User: The target is sirohydrochlorin cobaltochelatase, from bacteria.

Target sequence: MKDAMLVMVHGSPRPIANTDMFAVVDVVRERGVYPIVEVGFMECNEPSIPQAIDRCVEQGAQRVIAVPYFLHTGMHVTDDLPNLLDQAQAQYPEVQFLMGDYLGHDPLLADVILERAKQVEA

Starting nanobody, numbered sequentially along the chain: EVQLVESGGGLVQPGGSLRLSCTASGMISSIYTMGWYRQAPGNQRELAATIKSDGSTNYADSVKGRFTISRDKNTVYLQMNSLKPEDTAVYYCHLFAKTERYRFATYWGQGTQVTVSS

The two are predicted to dock like this:
Amino acid sequence: MKDAMLVMVHGSPRPIANTDMFAVVDVVRERGVYPIVEVGFMECNEPSIPQAIDRCVEQGAQRVIAVPYFLHTGMHVTDDLPNLLDQAQAQYPEVQFLMGDYLGHDPLLADVILERAKQVEA
Amino acid sequence: EVQLVESGGGLVQPGGSLRLSCTASGMISSIYTMGWYRQAPGNQRELAATIKSDGSTNYADSVKGRFTISRDKNTVYLQMNSLKPEDTAVYYCHLFAKTERYRFATYWGQGTQVTVSS
């Protein structure tokens, strides 16, 4: 079974705002856990989430593991993203779709926050 | 573990009717979509009918007016009327749901054969 990881991102009308997310995704790619890693945007930027799913399938994905790159819950995480995956299931009936939790909270995020605070201490 | 149990398939003559049912069981937190996809020999699996948690439905153009989907809690029903040979396929129950393991995931039944022939 060939897995793809799909990172689902809101997007920004100012594309430079996505730079840090791409850097994180590049680290995920370098770790080599998934043979296919794609980023899809809800708005403003390409590829859209549907386009990124097309790219996963074109590369032979049989299972798409989608992760919302969101720190906060909201209508996107609860409604919009699942709806996009449900629409993809209709288009690719032979592909399995899974969605993980949004980032929300994690001890690793707490570590990053504390490190950033430490960096500005005199 | 999530399980989907289908029933109601069989052999019918053109113009006949069948009623499919599928019950989802296991640790399901909420159901987003339930429904039916079908796969005829030599073809890709395609959507036949789905129903969302808000009651909205989606039908393939080829079945509109002949098929009716409905849901009662964790059970989905497909009433298939005026069946045609082109409806011959394996019908798979489909569930898109939040479970304890996944924020949302797709699940499939084992399939039930519907054969329409004279």
């Amino acid at each position: 079974m060939k897995d793809a990881m799909l990172v689902m991102v809101h997007g920004s009308p100012r594309p430079i705002a996505n730079t840090d997310m791409f850097a994180v995704v590049d680290v995920v790619r370098e770790r080599g856990v998934y043979p296919i890693v794609e980023v899809g945007f809800m708005e403003c930027n390409e590829p859209s989430i549907p386009q990124a799913i097309d790219r996963c399938v074109e590369q032979g994905a049989q299972r798409v593991i989608a992760v919302p790159y969101f720190l906060h819950t909201g209508m996107h995480v609860t409604d919009d993203l699942p709806n996009l995956l449900d629409q993809a299931q209709a288009q690719y009936p032979e592909v399995q779709f899974l969605m993980g939790d949004y980032l929300g909270h994690d001890p690793l995020l707490a570590d990053v926050i504390l490190e950033r605070a430490k960096q500005v201490e005199a | 573990e999530v399980q989907l149990v289908e029933s109601g398939g069989g052999l019918v003559q053109p113009g006949g009717s069948l009623r499919l049912s599928c019950t989802a069981s296991g640790m399901i937190s909420s159901i987003y979509t339930m429904g039916w996809y079908r796969q005829a020999p030599g073809n890709q699996r395609e959507l036949a009918a789905t129903i969302k948690s808000d009651g909205s439905t989606n039908y393939a153009d080829s079945v509109k007016g002949r098929f009716t989907i409905s849901r009662d809690k964790n059970t989905v029903y497909l009433q298939m009327n005026s069946l045609k040979p082109e409806d011959t396929a394996v019908y798979y129950c489909h569930l898109f749901a939040k479970t304890e393991r996944y924020r949302f995931a797709t699940y499939w039944g084992q399939g039930t054969q519907v054969t329409v022939s004279s």

Model: All structures and effects on binding here are computed, coming from a model's assessment of the interface rather than from measurement.

User: What do R103Y, F104W and T106L do in the binder's CDR3?

Model: Together they are predicted to be damaging, and the model cannot place the variant reliably. Originally, R103 and F104 make backbone hydrogen bonds with the target's strand residue M99, while T106 bonds to target Q89 and F97. Leucine lacks threonine's hydroxyl, tyrosine gives up R103's salt bridge with target D101, and tryptophan may be too bulky. The starting design remains the reference.

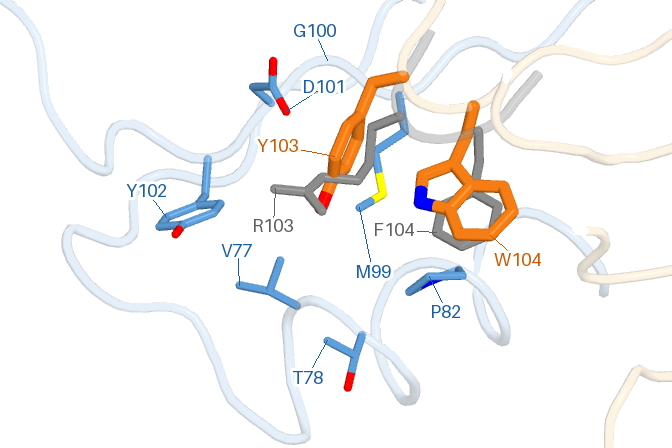
R103Y and F104W near target P82, M99 and D101, with old side chains gray, new ones orange and target residues blue. The close-ups each come from a single predicted structure, whose polar contacts are dashed; only those that persist from model to model count as bonds in the text.

User: What about F96V, F104D and T106N?

Model: The prediction is that they are damaging, with no dependable pose. Binder F96 and F104 both lie against P82 on the target's helix. Valine shrinks one ring, and aspartate replaces the other with a charge that probably suits this nonpolar patch poorly.

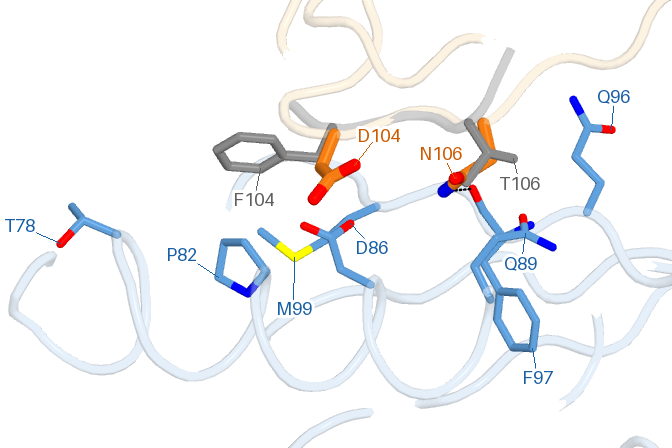
F104D and T106N near target P82, Q89, F97 and M99.

User: And T33S with A105G?

Model: This pair is predicted to be damaging and leaves the binding mode uncertain. Binder T33, in CDR1, hydrogen-bonds to target D86, which serine could also do, and A105 only grazes target F97 and L98. The contacts explain little, though glycine may loosen CDR3.

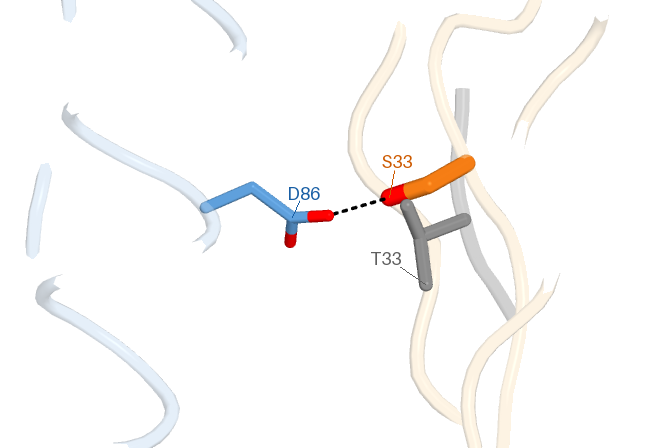
T33S beside target D86.

User: How do Y32W and T33R fare in CDR1?

Model: They are predicted to be damaging, with no trustworthy placement. Binder Y32 hydrogen-bonds to target N83, and both original residues rest against D86. Arginine could in principle pair with that aspartate, but two larger side chains may crowd the helix.

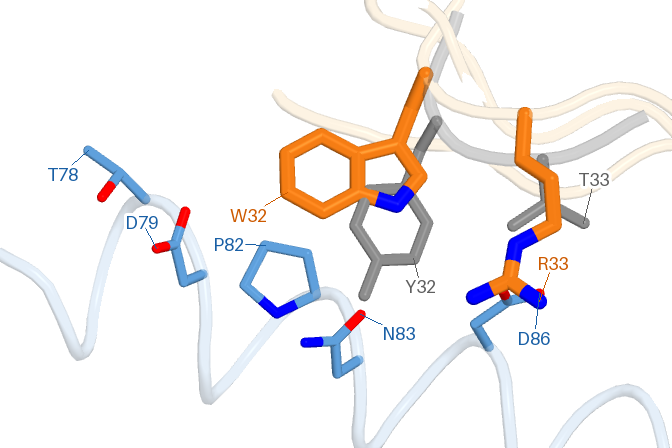
Y32W and T33R near target P82, N83 and D86.

User: What happens with F96A and R103K?

Model: The pair is predicted to be advantageous and becomes the reference. Binder K103 keeps the backbone bond to target M99 and touches G100 and D101, without arginine's salt bridge. A96 hardly reaches target D86, but binder F104 gains contacts with L85, D86 and F97, while Y32 loses N83 and D86. Removing one ring may let the other settle deeper, although neither swap is tested alone.

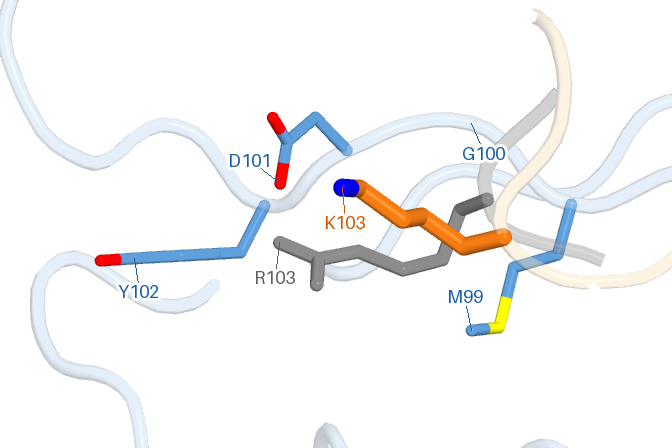
R103K beside target M99, G100 and D101.

User: From there, what about Y32H and T106S?

Model: The model predicts them to be severely damaging. Binder H32 adds contacts with target N83 and D86, including a hydrogen bond to N83. S106 keeps threonine's hydrogen bonds but no longer packs against target Q89. In the binder's framework, Y37 loses its bond to the backbone of target A90, and W108 loses touch with P93. These losses may outweigh the gains.

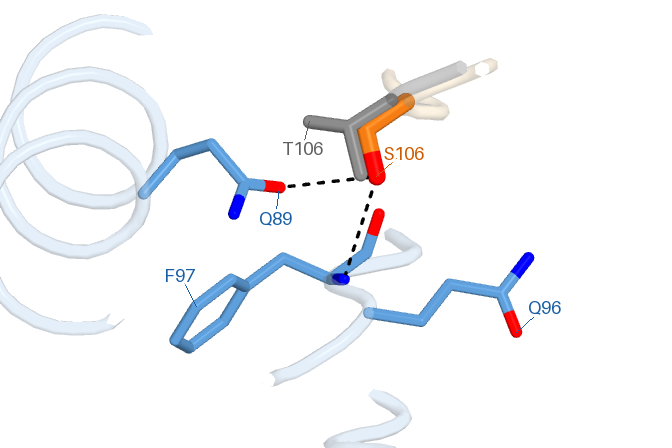
T106S beside target Q89 and F97.

User: Suppose the swaps are Y102D, K103Y and F104V.

Model: That set is predicted to be very damaging, and no reliable complex emerges. Binder Y102 normally covers target L98, K103 lies beside D101, and F104 spans helix and strand. The swaps shrink two nonpolar contacts and make the loop more negative near an acidic target residue.

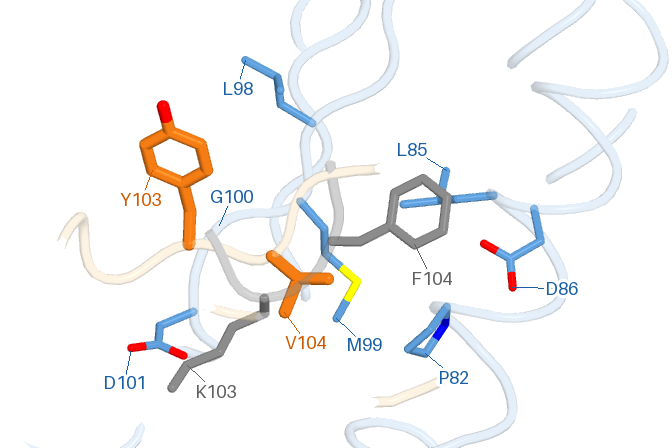
F104V and K103Y near target P82, L85, M99 and D101.

User: What about S29Y with T33S?

Model: In the prediction, this variant is damaging. Binder position 29 makes no lasting contact with either side chain, and S33 preserves the hydrogen bond to target D86. Binder W108 loses its contact with target Q89, but the link to these CDR1 swaps is unclear.

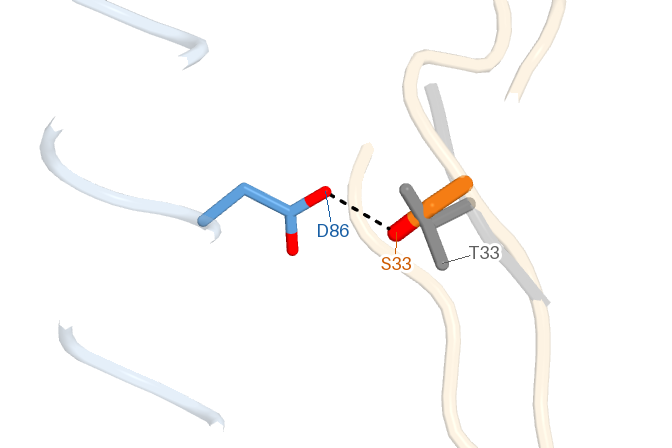
T33S next to target D86.

User: And T33S with T106D?

Model: A strongly damaging effect is predicted, with the pose unresolved. Binder T106 both bonds to and packs against target Q89. Aspartate might be a poor replacement because it brings a charge there and cannot donate a side-chain hydrogen bond.

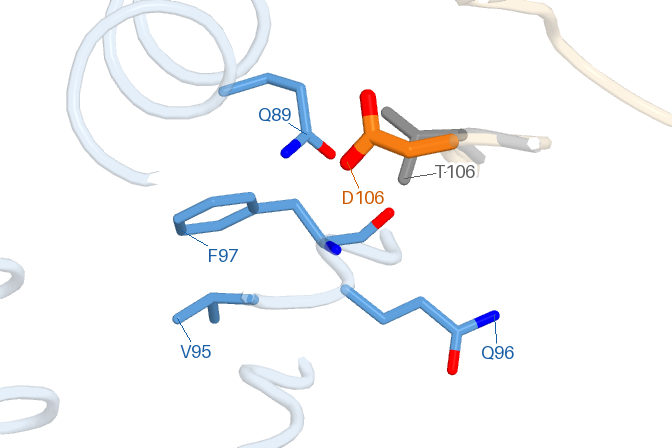
T106D near target Q89 and F97, with the variant laid onto the earlier design's pose.

User: How do K103R and A105L compare with the reference?

Model: They are predicted to be highly damaging, and the model finds no convincing arrangement. Arginine at binder position 103 fits in the starting design, so it is not inherently excluded. Leucine may crowd target F97 and L98, which alanine just brushes, but the effects cannot be separated.

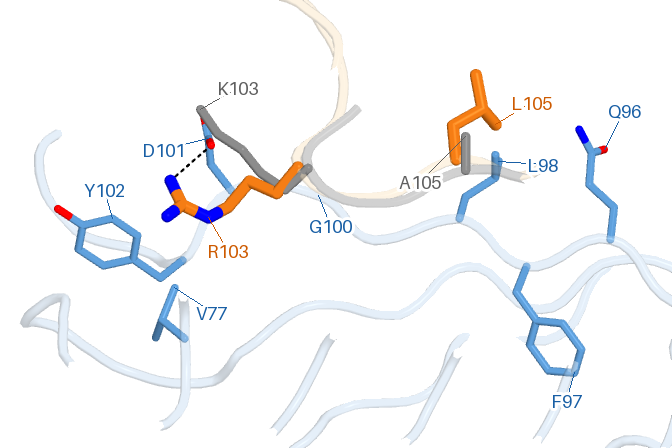
K103R and A105L near target F97, L98 and D101.

User: What do Y32F and F104A do?

Model: These swaps are predicted to be severely damaging, leaving no credible pose. Phenylalanine at 32 keeps a ring that could still meet target P82. The likelier cause is alanine at 104, which removes the ring touching target P82, L85, D86, F97 and M99.

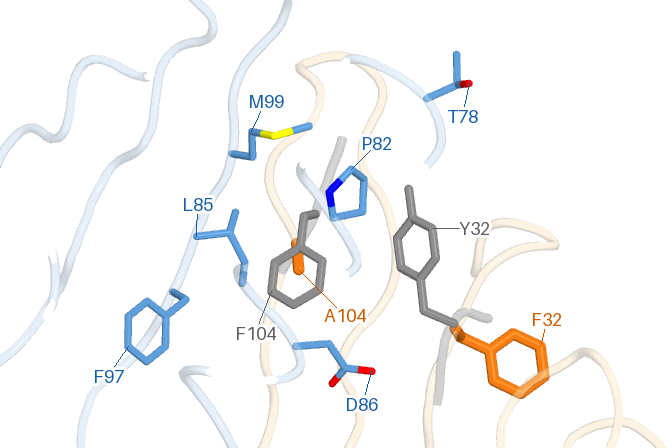
F104A and Y32F near target P82, L85 and F97, with the variant superimposed on the earlier design's pose.

User: And T33S with F104V?

Model: The combination is predicted to be very damaging, with placement in doubt. Serine can retain the bond to target D86, as it does alongside S29Y. Valine is nonpolar but short and branched, so it probably cannot bridge helix and strand as binder F104 does.

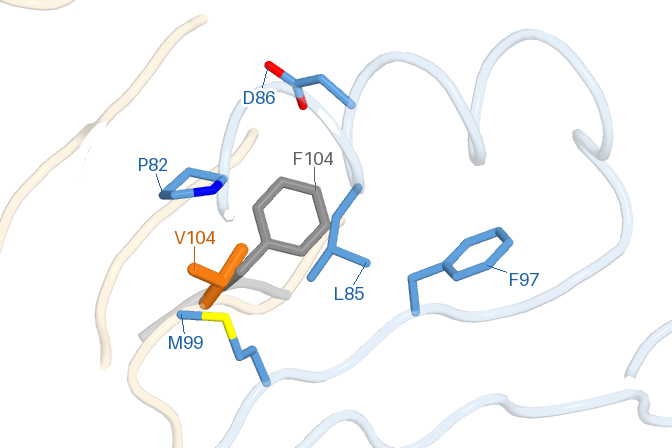
F104V among target P82, L85, D86, F97 and M99.

User: What about Y32H, K98A and E100P?

Model: This trio is predicted to be advantageous, making it the new reference. Binder Y32 touches only target P82, whereas H32 also reaches N83 and D86 and hydrogen-bonds to N83. The same gain appears in the damaging Y32H and T106S variant, so it is not sufficient by itself. Binder positions 98 and 100 make no steady contact before or after, though proline might help by stiffening CDR3.

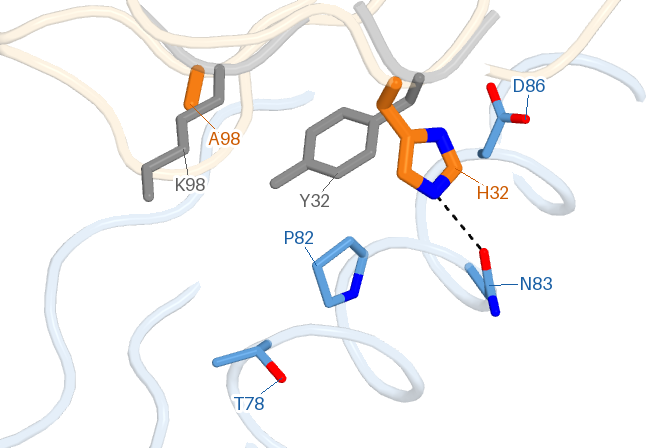
Y32H and K98A, with target P82, N83 and D86.

User: What if H32Y and K103R restore two starting residues?

Model: The reversal is predicted to be highly damaging, and no firm pose results. It removes the histidine that bonds to target N83 and lengthens the side chain beside target D101. Both residues are accommodated in the starting design, so their fit seems to depend on the rest of the loops.

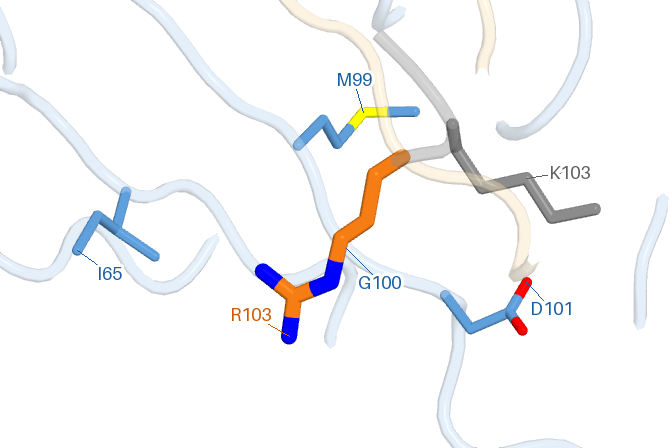
K103R near target M99, G100 and D101, with the variant overlaid on the earlier design's pose.

User: How about H94Q, Y102F and F104E?

Model: The model predicts a severely damaging result and cannot settle on a complex. Binder H94 rests on target Q89 and Y102 on L98, contacts their replacements might preserve. Glutamate at 104 is the more suspect change, putting a negative charge among nonpolar residues and near target D86.

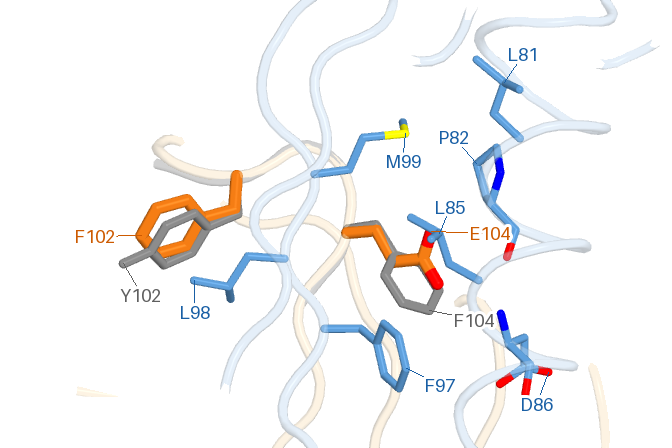
F104E and Y102F near target L85, D86, F97 and L98, with the variant placed on the earlier design's pose.

User: What about F104L with T106S?

Model: This pair is predicted to be strongly damaging. Binder L104 keeps the backbone bond to target M99 and still touches P82 and L85, but loses packing against D86, F97 and M99. S106 bonds to target Q89 without packing against it, and binder H32 and T33 lose some helix contacts. Leucine appears to fill only part of the ring's space.

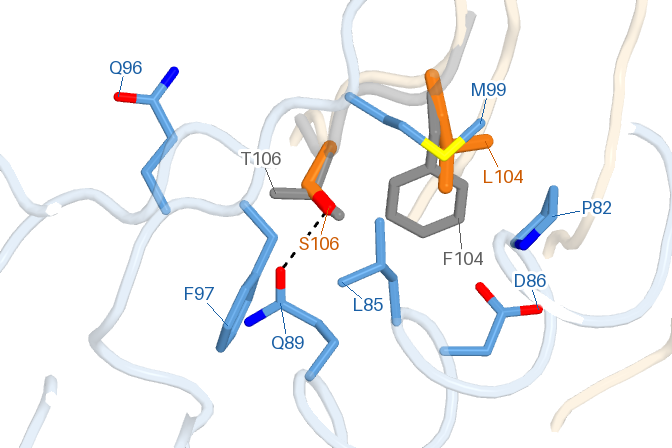
F104L and T106S near target P82, L85, Q89 and F97.

User: And T33A, Y102L and A105R?

Model: They are predicted to be very damaging, with no reliable pose to inspect. Alanine cannot make binder T33's hydrogen bond to target D86, leucine replaces the ring over target L98, and arginine adds bulk beside the strand. Any of these could contribute.

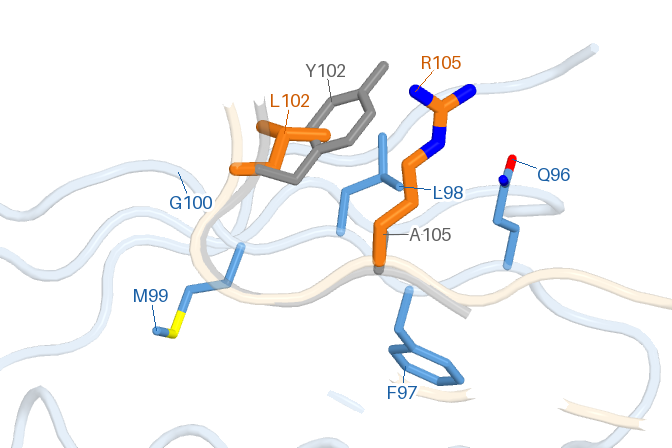
Y102L and A105R near target F97, L98 and M99.

User: What do T33S and T106S do together?

Model: Together they are predicted to be advantageous, and this variant becomes the reference. Binder S33 keeps the hydrogen bond to target D86 but not the packing, while S106 keeps both with target Q89. Framework L47 gains contact with target A90, and binder H32 lets go of N83 and D86. Each swap also appears in damaging variants, so the benefit seems to depend on context, perhaps through a small shift along the helix.

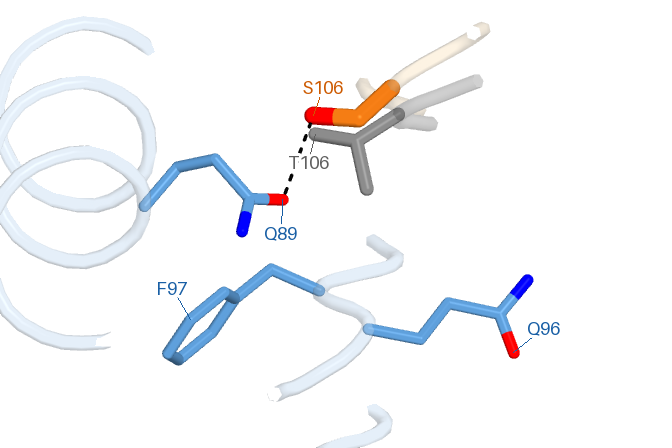
T106S next to target Q89 and F97.

User: Which design is best overall?

Model: That same variant, carrying Y32H, T33S, F96A, K98A, E100P, R103K and T106S. Its predicted binding is far better than the starting design's, and its interface is modelled with confidence.

Final sequence: EVQLVESGGGLVQPGGSLRLSCTASGMISSIHSMGWYRQAPGNQRELAATIKSDGSTNYADSVKGRFTISRDKNTVYLQMNSLKPEDTAVYYCHLAAATPRYKFASYWGQGTQVTVSS

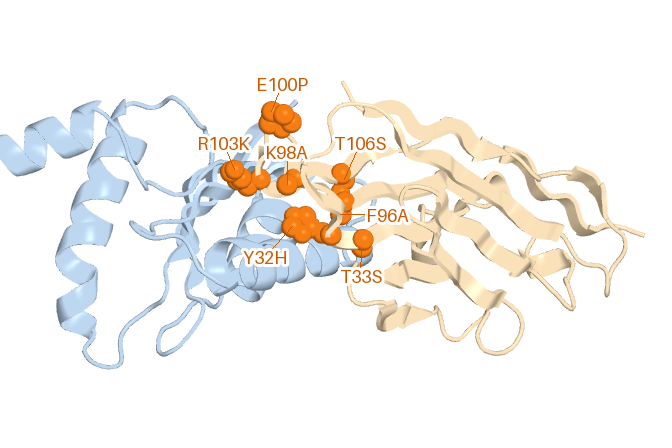
The whole final complex, with the target pale blue, the binder pale orange and side chains that differ from the start as orange spheres.

User: What does this target want from a binder?

Model: The predictions favor a CDR3 that runs along the target's strand and sets a phenylalanine against the neighboring helix. Binder F104 covers target P82, L85, D86, F97 and M99, and both it and K103 make backbone bonds to M99. Around that core, the favored design has tyrosine at 102 over target L98, lysine at 103 beside D101, and alanines at 96 and 105.

On the helix, the predictions favor small hydroxyl side chains at binder positions 33 and 106, bonding to target D86 and Q89, with H32 against P82. The binder's framework Y37, R45, L47 and W108 cover target Q89, A90 and P93.

They disfavor replacing F104 with anything smaller, larger or acidic, putting glycine or bulk at 105, and losing the hydroxyl at 33 or 106. Every variant combines swaps, so these preferences are inferences, and the two serines are favored only as a pair in the final design's loops.